Fitting a minibinder to a bacterial PPC domain-containing protein

This site poses a problem of mixed chemistry. Greasy and aromatic side chains lie among acidic and basic ones, across a helix, strands and loops, so a binder must cover nonpolar surface while accommodating charges of both signs. The target is a bacterial PPC domain-containing protein, possibly just one domain of it, and the binder has 67 residues.

Target sequence: MYKKTKEGIIIGRIGYGEDLLTALLQVAKKENITLAKVEAIGALQRATIFYYHQDIKKYESVRFHEPMEIISLLGNISIKDGEPMVHAHVSLGNSKGELFGGHLASESIVFACEFMIFPLSGVSLERRLDDKTGLFLWDIK

Starting binder: DKVKINVTLPKAPRPGEYYIFAVFYEEDGEWKQAAARHSLDGNKATLVPEKELDPSRRFVVFVYTGN

Predicted starting complex, target first:
Amino acid sequence: MYKKTKEGIIIGRIGYGEDLLTALLQVAKKENITLAKVEAIGALQRATIFYYHQDIKKYESVRFHEPMEIISLLGNISIKDGEPMVHAHVSLGNSKGELFGGHLASESIVFACEFMIFPLSGVSLERRLDDKTGLFLWDIK
Amino acid sequence: DKVKINVTLPKAPRPGEYYIFAVFYEEDGEWKQAAARHSLDGNKATLVPEKELDPSRRFVVFVYTGN
Repeated sequence: MYKKTKEGIIIGRIGYGEDLLTALLQVAKKENITLAKVEAIGALQRATIFYYHQDIKKYESVRFHEPMEIISLLGNISIKDGEPMVHAHVSLGNSKGELFGGHLASESIVFACEFMIFPLSGVSLERRLDDKTGLFLWDIK
Repeated sequence: DKVKINVTLPKAPRPGEYYIFAVFYEEDGEWKQAAARHSLDGNKATLVPEKELDPSRRFVVFVYTGN
């Protein structure tokens, strides 16, 4: 559920029990977003994040089976292989105020979440495989 | 018992790449999203919505990649 400002900024909420990552992807697809900044705060019922092991170039999932505060979600939206990609990192806080963070993954289930998406124009960016990292990164010329 | 949805993709994910699945079900003439777990064997995925749903419902799956 979201609204657009006259400047084209998207402001909304992710619903209770929805998947945070896939909900953001669906907004990006519905609104034909090709490049944007995304931010969010709120709380998750449970969370899944990724850690990228740089030496073996593989993701490991880390799961939190407890409620977590979304201290920050910072990310971008761009096109990868012709489809939107939401690349976001989160900082999560538990009931003791301990902080954990990583690459946002699916199966991060919302309790309450308010988000903003800032579409950008005048620049075209695609992601291409970077051999050094094994990641699809923005191709900046 | 939870519903299982099988999806065959055109290819396995490339190194450093992972699939993301957005699962929708039809209820009262509307499409609603369900959180789902998945497992992947090569290019074949099994999706399990975490909400208990009638298996006779219609489902739609959107597939994205992440990195």

All structures here, and all verdicts on whether binding rises, falls or holds, are computed rather than measured. Each step makes replacements in the running best and is compared with it.

What do T65E and N67Q do to the starting binder? Thr65 hydrogen-bonds to target Lys80. Asn67, at the chain's end, touches target Lys80, Met85, Leu135 and Phe136 and makes backbone-involving hydrogen bonds with Tyr59 and Phe136.

Result: The variant is inferior by the score. Glu65 forms a salt bridge with target Lys80 but sits near the like charge of Asp81, which may offset the gain. Gln67 exchanges the bond to target Tyr59 for one to His103.

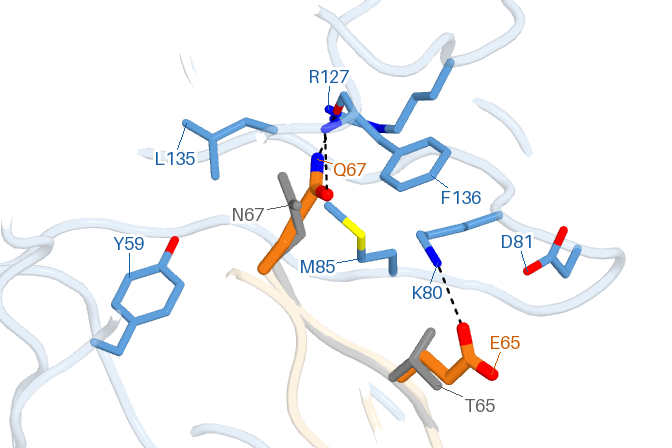
N67Q and T65E near target Tyr59, Lys80, Asp81 and Phe136, with old side chains gray, new ones orange and target residues blue. In every panel, a dashed line is a polar contact in that particular model; the description keeps to bonds found in a majority of the models.

How does A22D fare? Binder Ala22 rests against Thr22 and Gln26 of the target helix.

Result: By the score it is far inferior, and the model cannot place the binder reliably. A carboxylate pressed against the helix probably sheds water without finding a compensating partner.

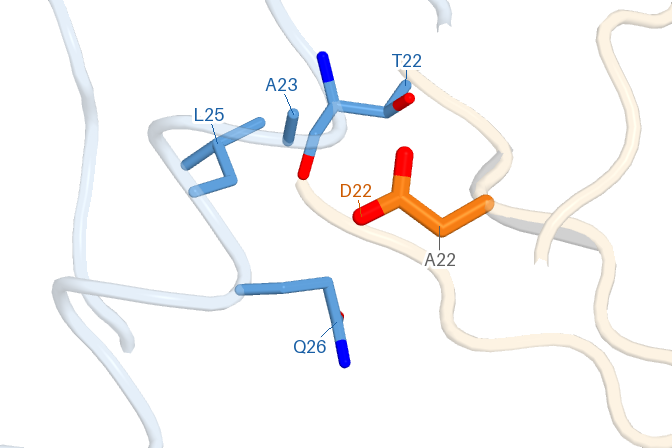
A22D, laid onto the earlier design's pose, beside target Thr22, Ala23, Leu25 and Gln26.

What follows from Y18M, F62Y, Y64L and N67M? Binder Tyr18 lies against target Phe50 and Tyr59 and hydrogen-bonds to His103. Phe62 touches target Gln26, Tyr64 covers target Leu25, Gln26, Lys29 and Pro84, and Asn67 meets target Phe136.

Result: This set is far inferior, with no trustworthy binding arrangement. Removing two interface rings is a plausible cause, but no single replacement can be blamed.

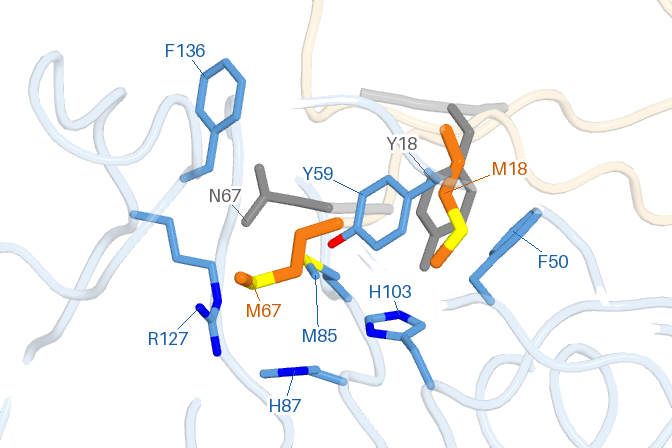
N67M and Y18M with target Phe50, Tyr59, Met85, His103 and Phe136.

What about P15D with E17L? Binder Pro15 grazes target Gly134 and Phe136, while Glu17 forms a salt bridge with target Lys80, close to Asp81.

Result: The score rates the pair inferior. Asp15 meets target Lys57, Leu17 only brushes Lys80, and binder Arg14 loses its contacts with target Asp81 and Phe136. The loss of two salt bridges from one loop likely matters.

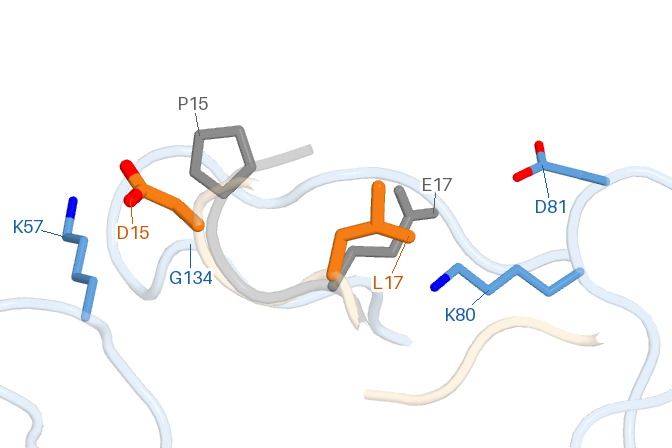
E17L and P15D near target Lys57, Lys80, Asp81 and Gly134.

How do Q33N and E50Y change things? Binder Gln33 hydrogen-bonds to target Thr22. Glu50 pairs with target Arg46 but lies near the similarly charged Glu107.

Result: Superior by the score, this becomes the running best. Asn33 keeps the bond to target Thr22, adds one to the Asp19 backbone and touches Glu18. Tyr50 hydrogen-bonds to target Glu107 and lies against it and Ile109. The shorter amide appears to fit the target loop, and the tyrosine swaps repulsion for packing, though their shares cannot be separated.

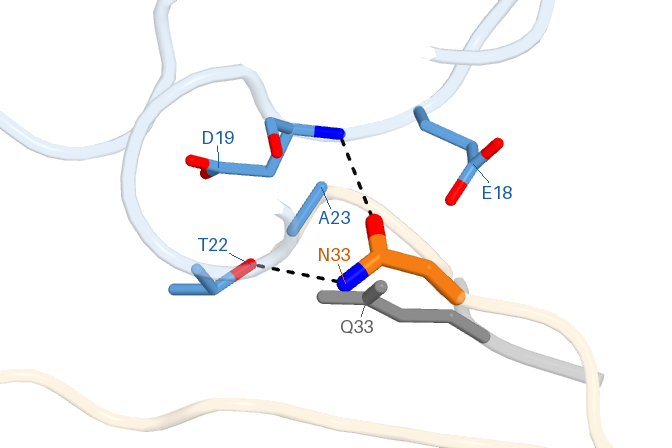
Q33N beside target Glu18, Asp19, Thr22 and Ala23.

What happens with F24Y, N33F, R37E and Y50E? Binder Phe24 touches target Gln26, Asn33 bonds to target Asp19 and Thr22, and both Arg37 and Tyr50 contact target Glu107.

Result: The combination scores as inferior. Tyr24 gains a hydrogen bond to target Gln26, and Glu37 pairs with target Arg63. However, Phe33 offers only packing, and Glu50 again faces target Glu107 while bridging to Arg46. Undoing the previous step's hydrogen bonds may outweigh the additions.

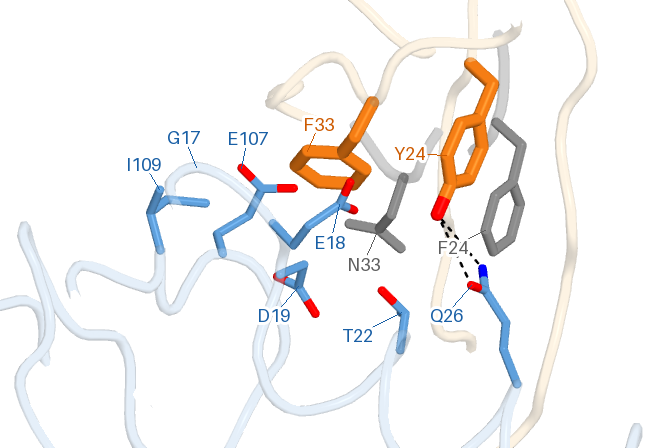
N33F and F24Y with target Glu18, Asp19, Thr22, Gln26 and Ile109.

Where do P15Q and N33W lead? Binder Pro15 just reaches target Gly134, and Asn33 holds its two hydrogen bonds to target Asp19 and Thr22.

Result: They lead to a far inferior score. Gln15 touches target Lys57. Trp33 spreads over target Glu18, Thr22, Ala23 and Gln26 but makes neither bond. Bulk seems a poor substitute for polar pairing here, although losing the proline may also unsettle its loop.

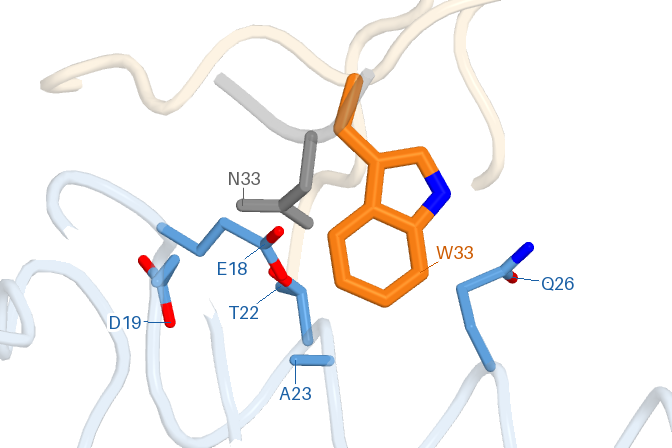
N33W against target Glu18, Asp19, Thr22, Ala23 and Gln26.

What does N67S do alone? Binder Asn67 now touches target Leu135 and Phe136. Its backbone bonds to target Tyr59, and it also bonds to the Phe136 backbone.

Result: Serine is superior by the score and is carried forward. It keeps both hydrogen bonds and the packing on target Phe136, while giving up Leu135. No added contact explains the gain, but a smaller polar residue may make the same bonds with less crowding.

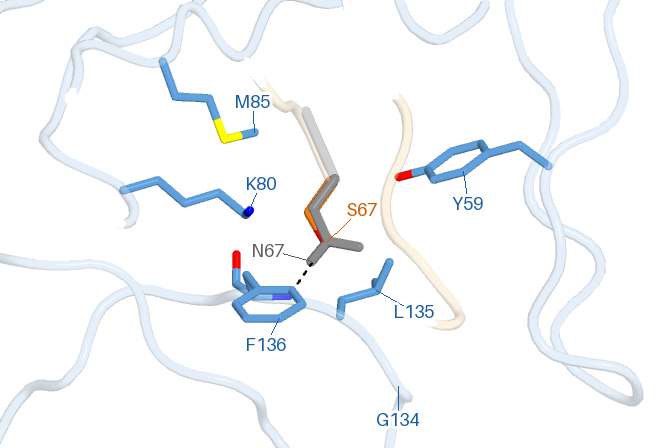
N67S among target Tyr59, Met85, Leu135 and Phe136.

What comes of R14H, Y18V, A22S and S67R? Binder Arg14 pairs with target Asp81 and touches Phe136. Tyr18 meets target Phe50, Tyr59 and His103, Ala22 rests on target Thr22, and Ser67 bonds to target Tyr59 and Phe136.

Result: The score is far inferior, and no dependable complex emerges. A lost salt bridge, a missing ring, added polarity against the helix or a bulky chain end could each contribute.

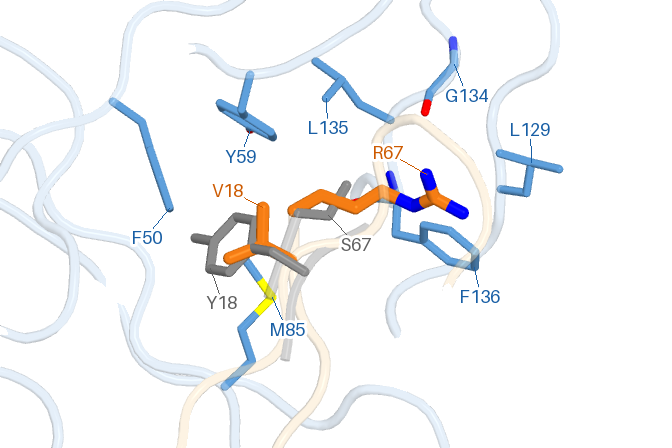
S67R and Y18V, laid onto the earlier design's pose, near target Phe50, Tyr59, Met85 and Phe136.

How does E17K compare? Binder Glu17 forms a salt bridge with target Lys80 while lying near the acidic Asp81.

Result: Lysine proves far inferior by the score, leaving the binder's placement uncertain. The reversal probably turns attraction to target Lys80 into repulsion, next to the already positive binder Arg14, and target Asp81 apparently cannot compensate.

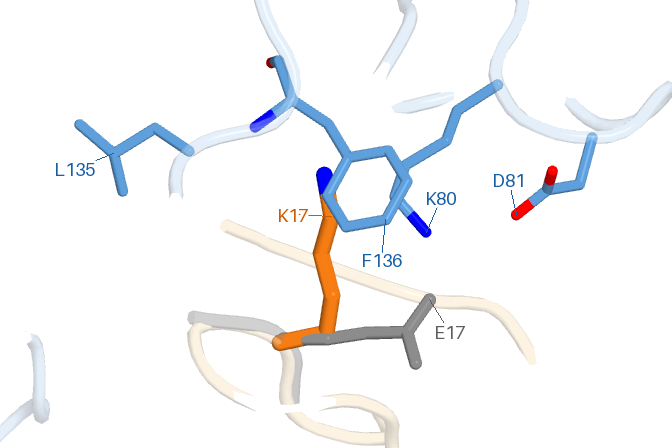
E17K, laid onto the earlier design's pose, near target Lys80, Asp81 and Phe136.

What is the effect of R14E and Y64Q? Binder Arg14 contacts target Asp81 and Phe136, close to Lys80, and Tyr64 lies on target Leu25 and Pro84.

Result: Together they score as far inferior. Glu14 finds no lasting partner. Gln64 still touches target Leu25 and bonds to Lys29 and the Pro84 backbone, but binder Ile20 loses Leu25. The new bonds likely fail to repay the lost salt bridge and nonpolar cover.

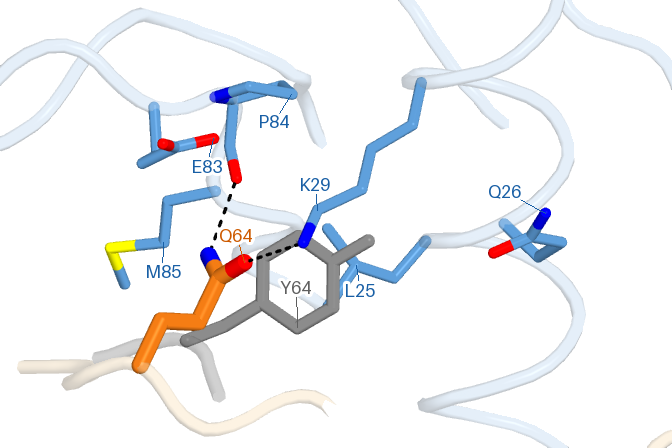
Y64Q beside target Leu25, Gln26, Lys29 and Pro84.

How about F24Y, W31L, R37S and Y64F? Binder Phe24 touches target Gln26, Trp31 has no consistent contact, Arg37 lies against target Glu107, and Tyr64 covers target Leu25 and Pro84.

Result: The score finds this set superior, and all four enter the running best. Phe64 keeps target Leu25 and Pro84 and adds Lys29, which binder Phe62 now also reaches. Tyr24 stays on target Gln26, Leu31 remains off the interface, and Ser37 only skims target Glu107. Dropping the hydroxyl at 64 may let the ring settle better, but the credit belongs to the group.

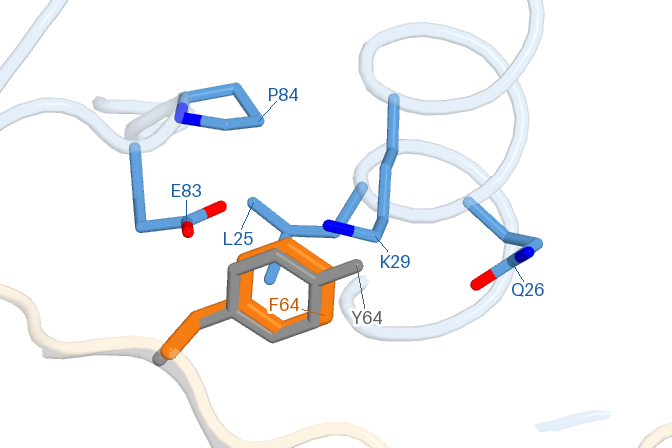
Y64F with target Leu25, Gln26, Lys29 and Pro84.

What do N33F, A35V, F64Y and S67Q bring? Binder Asn33 bonds to target Asp19 and Thr22, and Ala35 touches target Asp19 and Ile109. Phe64 covers target Leu25, Lys29 and Pro84, and Ser67 bonds to target Tyr59 and Phe136.

Result: They bring a far inferior score. Phe33 keeps only packing on target Asp19, Val35 only Ile109, and Tyr64 only Leu25. Gln67 again trades target Tyr59 for His103, and binder Phe62 leaves the helix. All four residues grow, so together they may spoil a close fit.

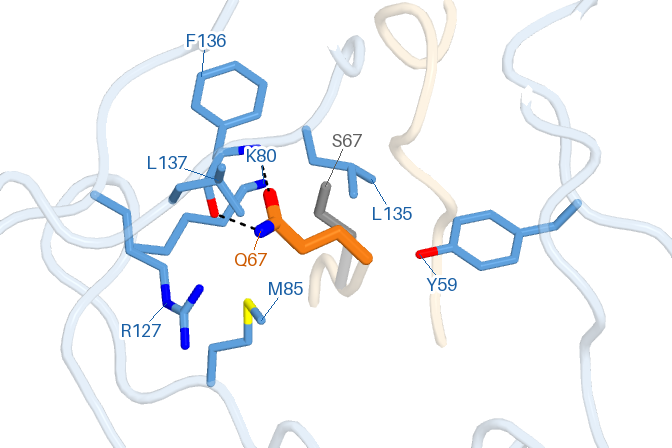
S67Q near target Tyr59, Met85, Leu135 and Phe136.

What happens on making R14Q, Y24S, Y50T and G66Q? Binder Arg14 pairs with target Asp81, Tyr24 lies on target Gln26, Tyr50 meets target Glu107 and Ile109, and Gly66 grazes target Lys80 and Met85.

Result: By the score, the variant is far inferior. Ser24 bonds to target Gln26 and Gln66 rests on Met85, but Gln14 hardly reaches Phe136 and Thr50 hardly reaches Arg46. Giving up a salt bridge and two rings probably costs more than these contacts return.

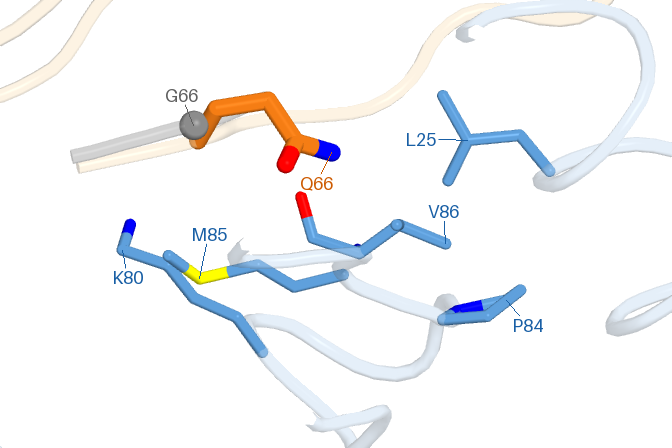
G66Q beside target Leu25, Lys80, Pro84 and Met85.

How do E17D, S37T, Y50R and F62L perform? Binder Glu17 pairs with target Lys80, Ser37 skims target Glu107, Tyr50 contacts target Glu107 and Ile109, and Phe62 lies on target Gln26 and Lys29.

Result: The set comes out far inferior. Asp17 preserves the salt bridge, and Thr37 touches target Glu107. Arg50 pairs with that glutamate but crowds the positive target Arg46, mirroring the conflict seen with Glu50. Leu62 scarcely reaches target Lys29. Repulsion and thinner packing may both contribute.

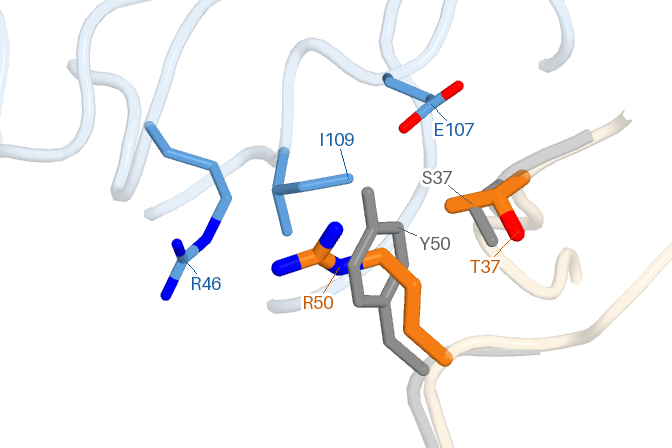
Y50R and S37T near target Arg46, Glu107 and Ile109.

What does F62L do by itself? Binder Phe62 rests against target Gln26 and Lys29.

Result: It is inferior by the score. Leu62 keeps target Lys29 but loses Gln26, suggesting that the broad ring spans the helix better. The drop is smaller than in the previous step, so the other three replacements there probably add to that loss.

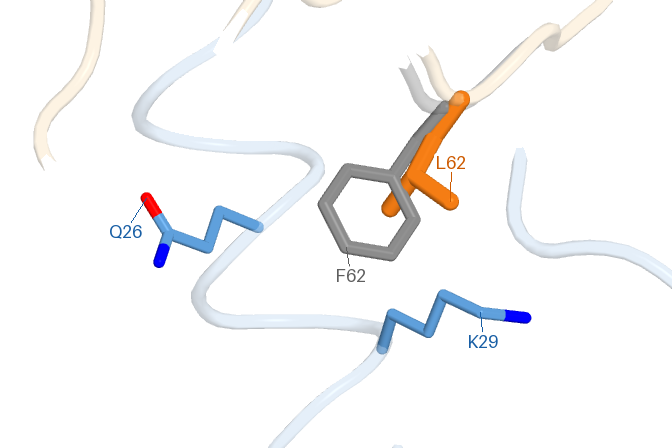
F62L beside target Gln26 and Lys29.

The overall best design carries F24Y, W31L, Q33N, R37S, E50Y, Y64F and N67S. It is far superior to the start by the score, and its interface is predicted with confidence.

Final binder: DKVKINVTLPKAPRPGEYYIFAVYYEEDGELKNAAASHSLDGNKATLVPYKELDPSRRFVVFVFTGS

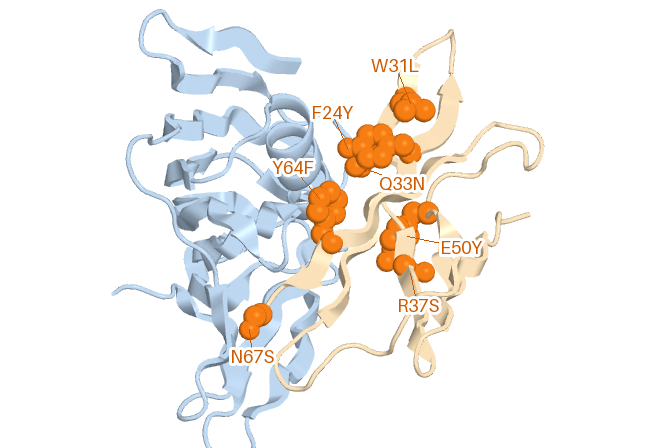
The whole final complex, with the target pale blue, the binder pale orange and side chains that differ from the start as orange spheres.

For this target, the predictions favor nonpolar cover on the helix: binder Ile20 on target Leu21 and Leu25, small Ala22 on Thr22, and rings at binder positions 24, 62 and 64 over target Leu25, Gln26, Lys29 and Pro84. They also favor keeping binder Tyr18 against target Phe50, Tyr59 and His103, although it is never replaced alone.

Around that cover, they favor binder Glu17 and Arg14 paired with target Lys80 and Asp81 respectively, and neutral binder Thr65 bonding to Lys80. Short polar residues suit binder positions 33, facing target Asp19 and Thr22, and 67, facing target Tyr59 and Phe136. Neutral binder Tyr50 suits the patch where target Arg46 and Glu107 oppose each other.

The clearest things to avoid, each tested alone, are aspartate at binder position 22, lysine at 17 and leucine at 62. Grouped replacements also argue, less firmly, against rings at 33, either charge at 50, long side chains at 67 and giving up Arg14 or Tyr18.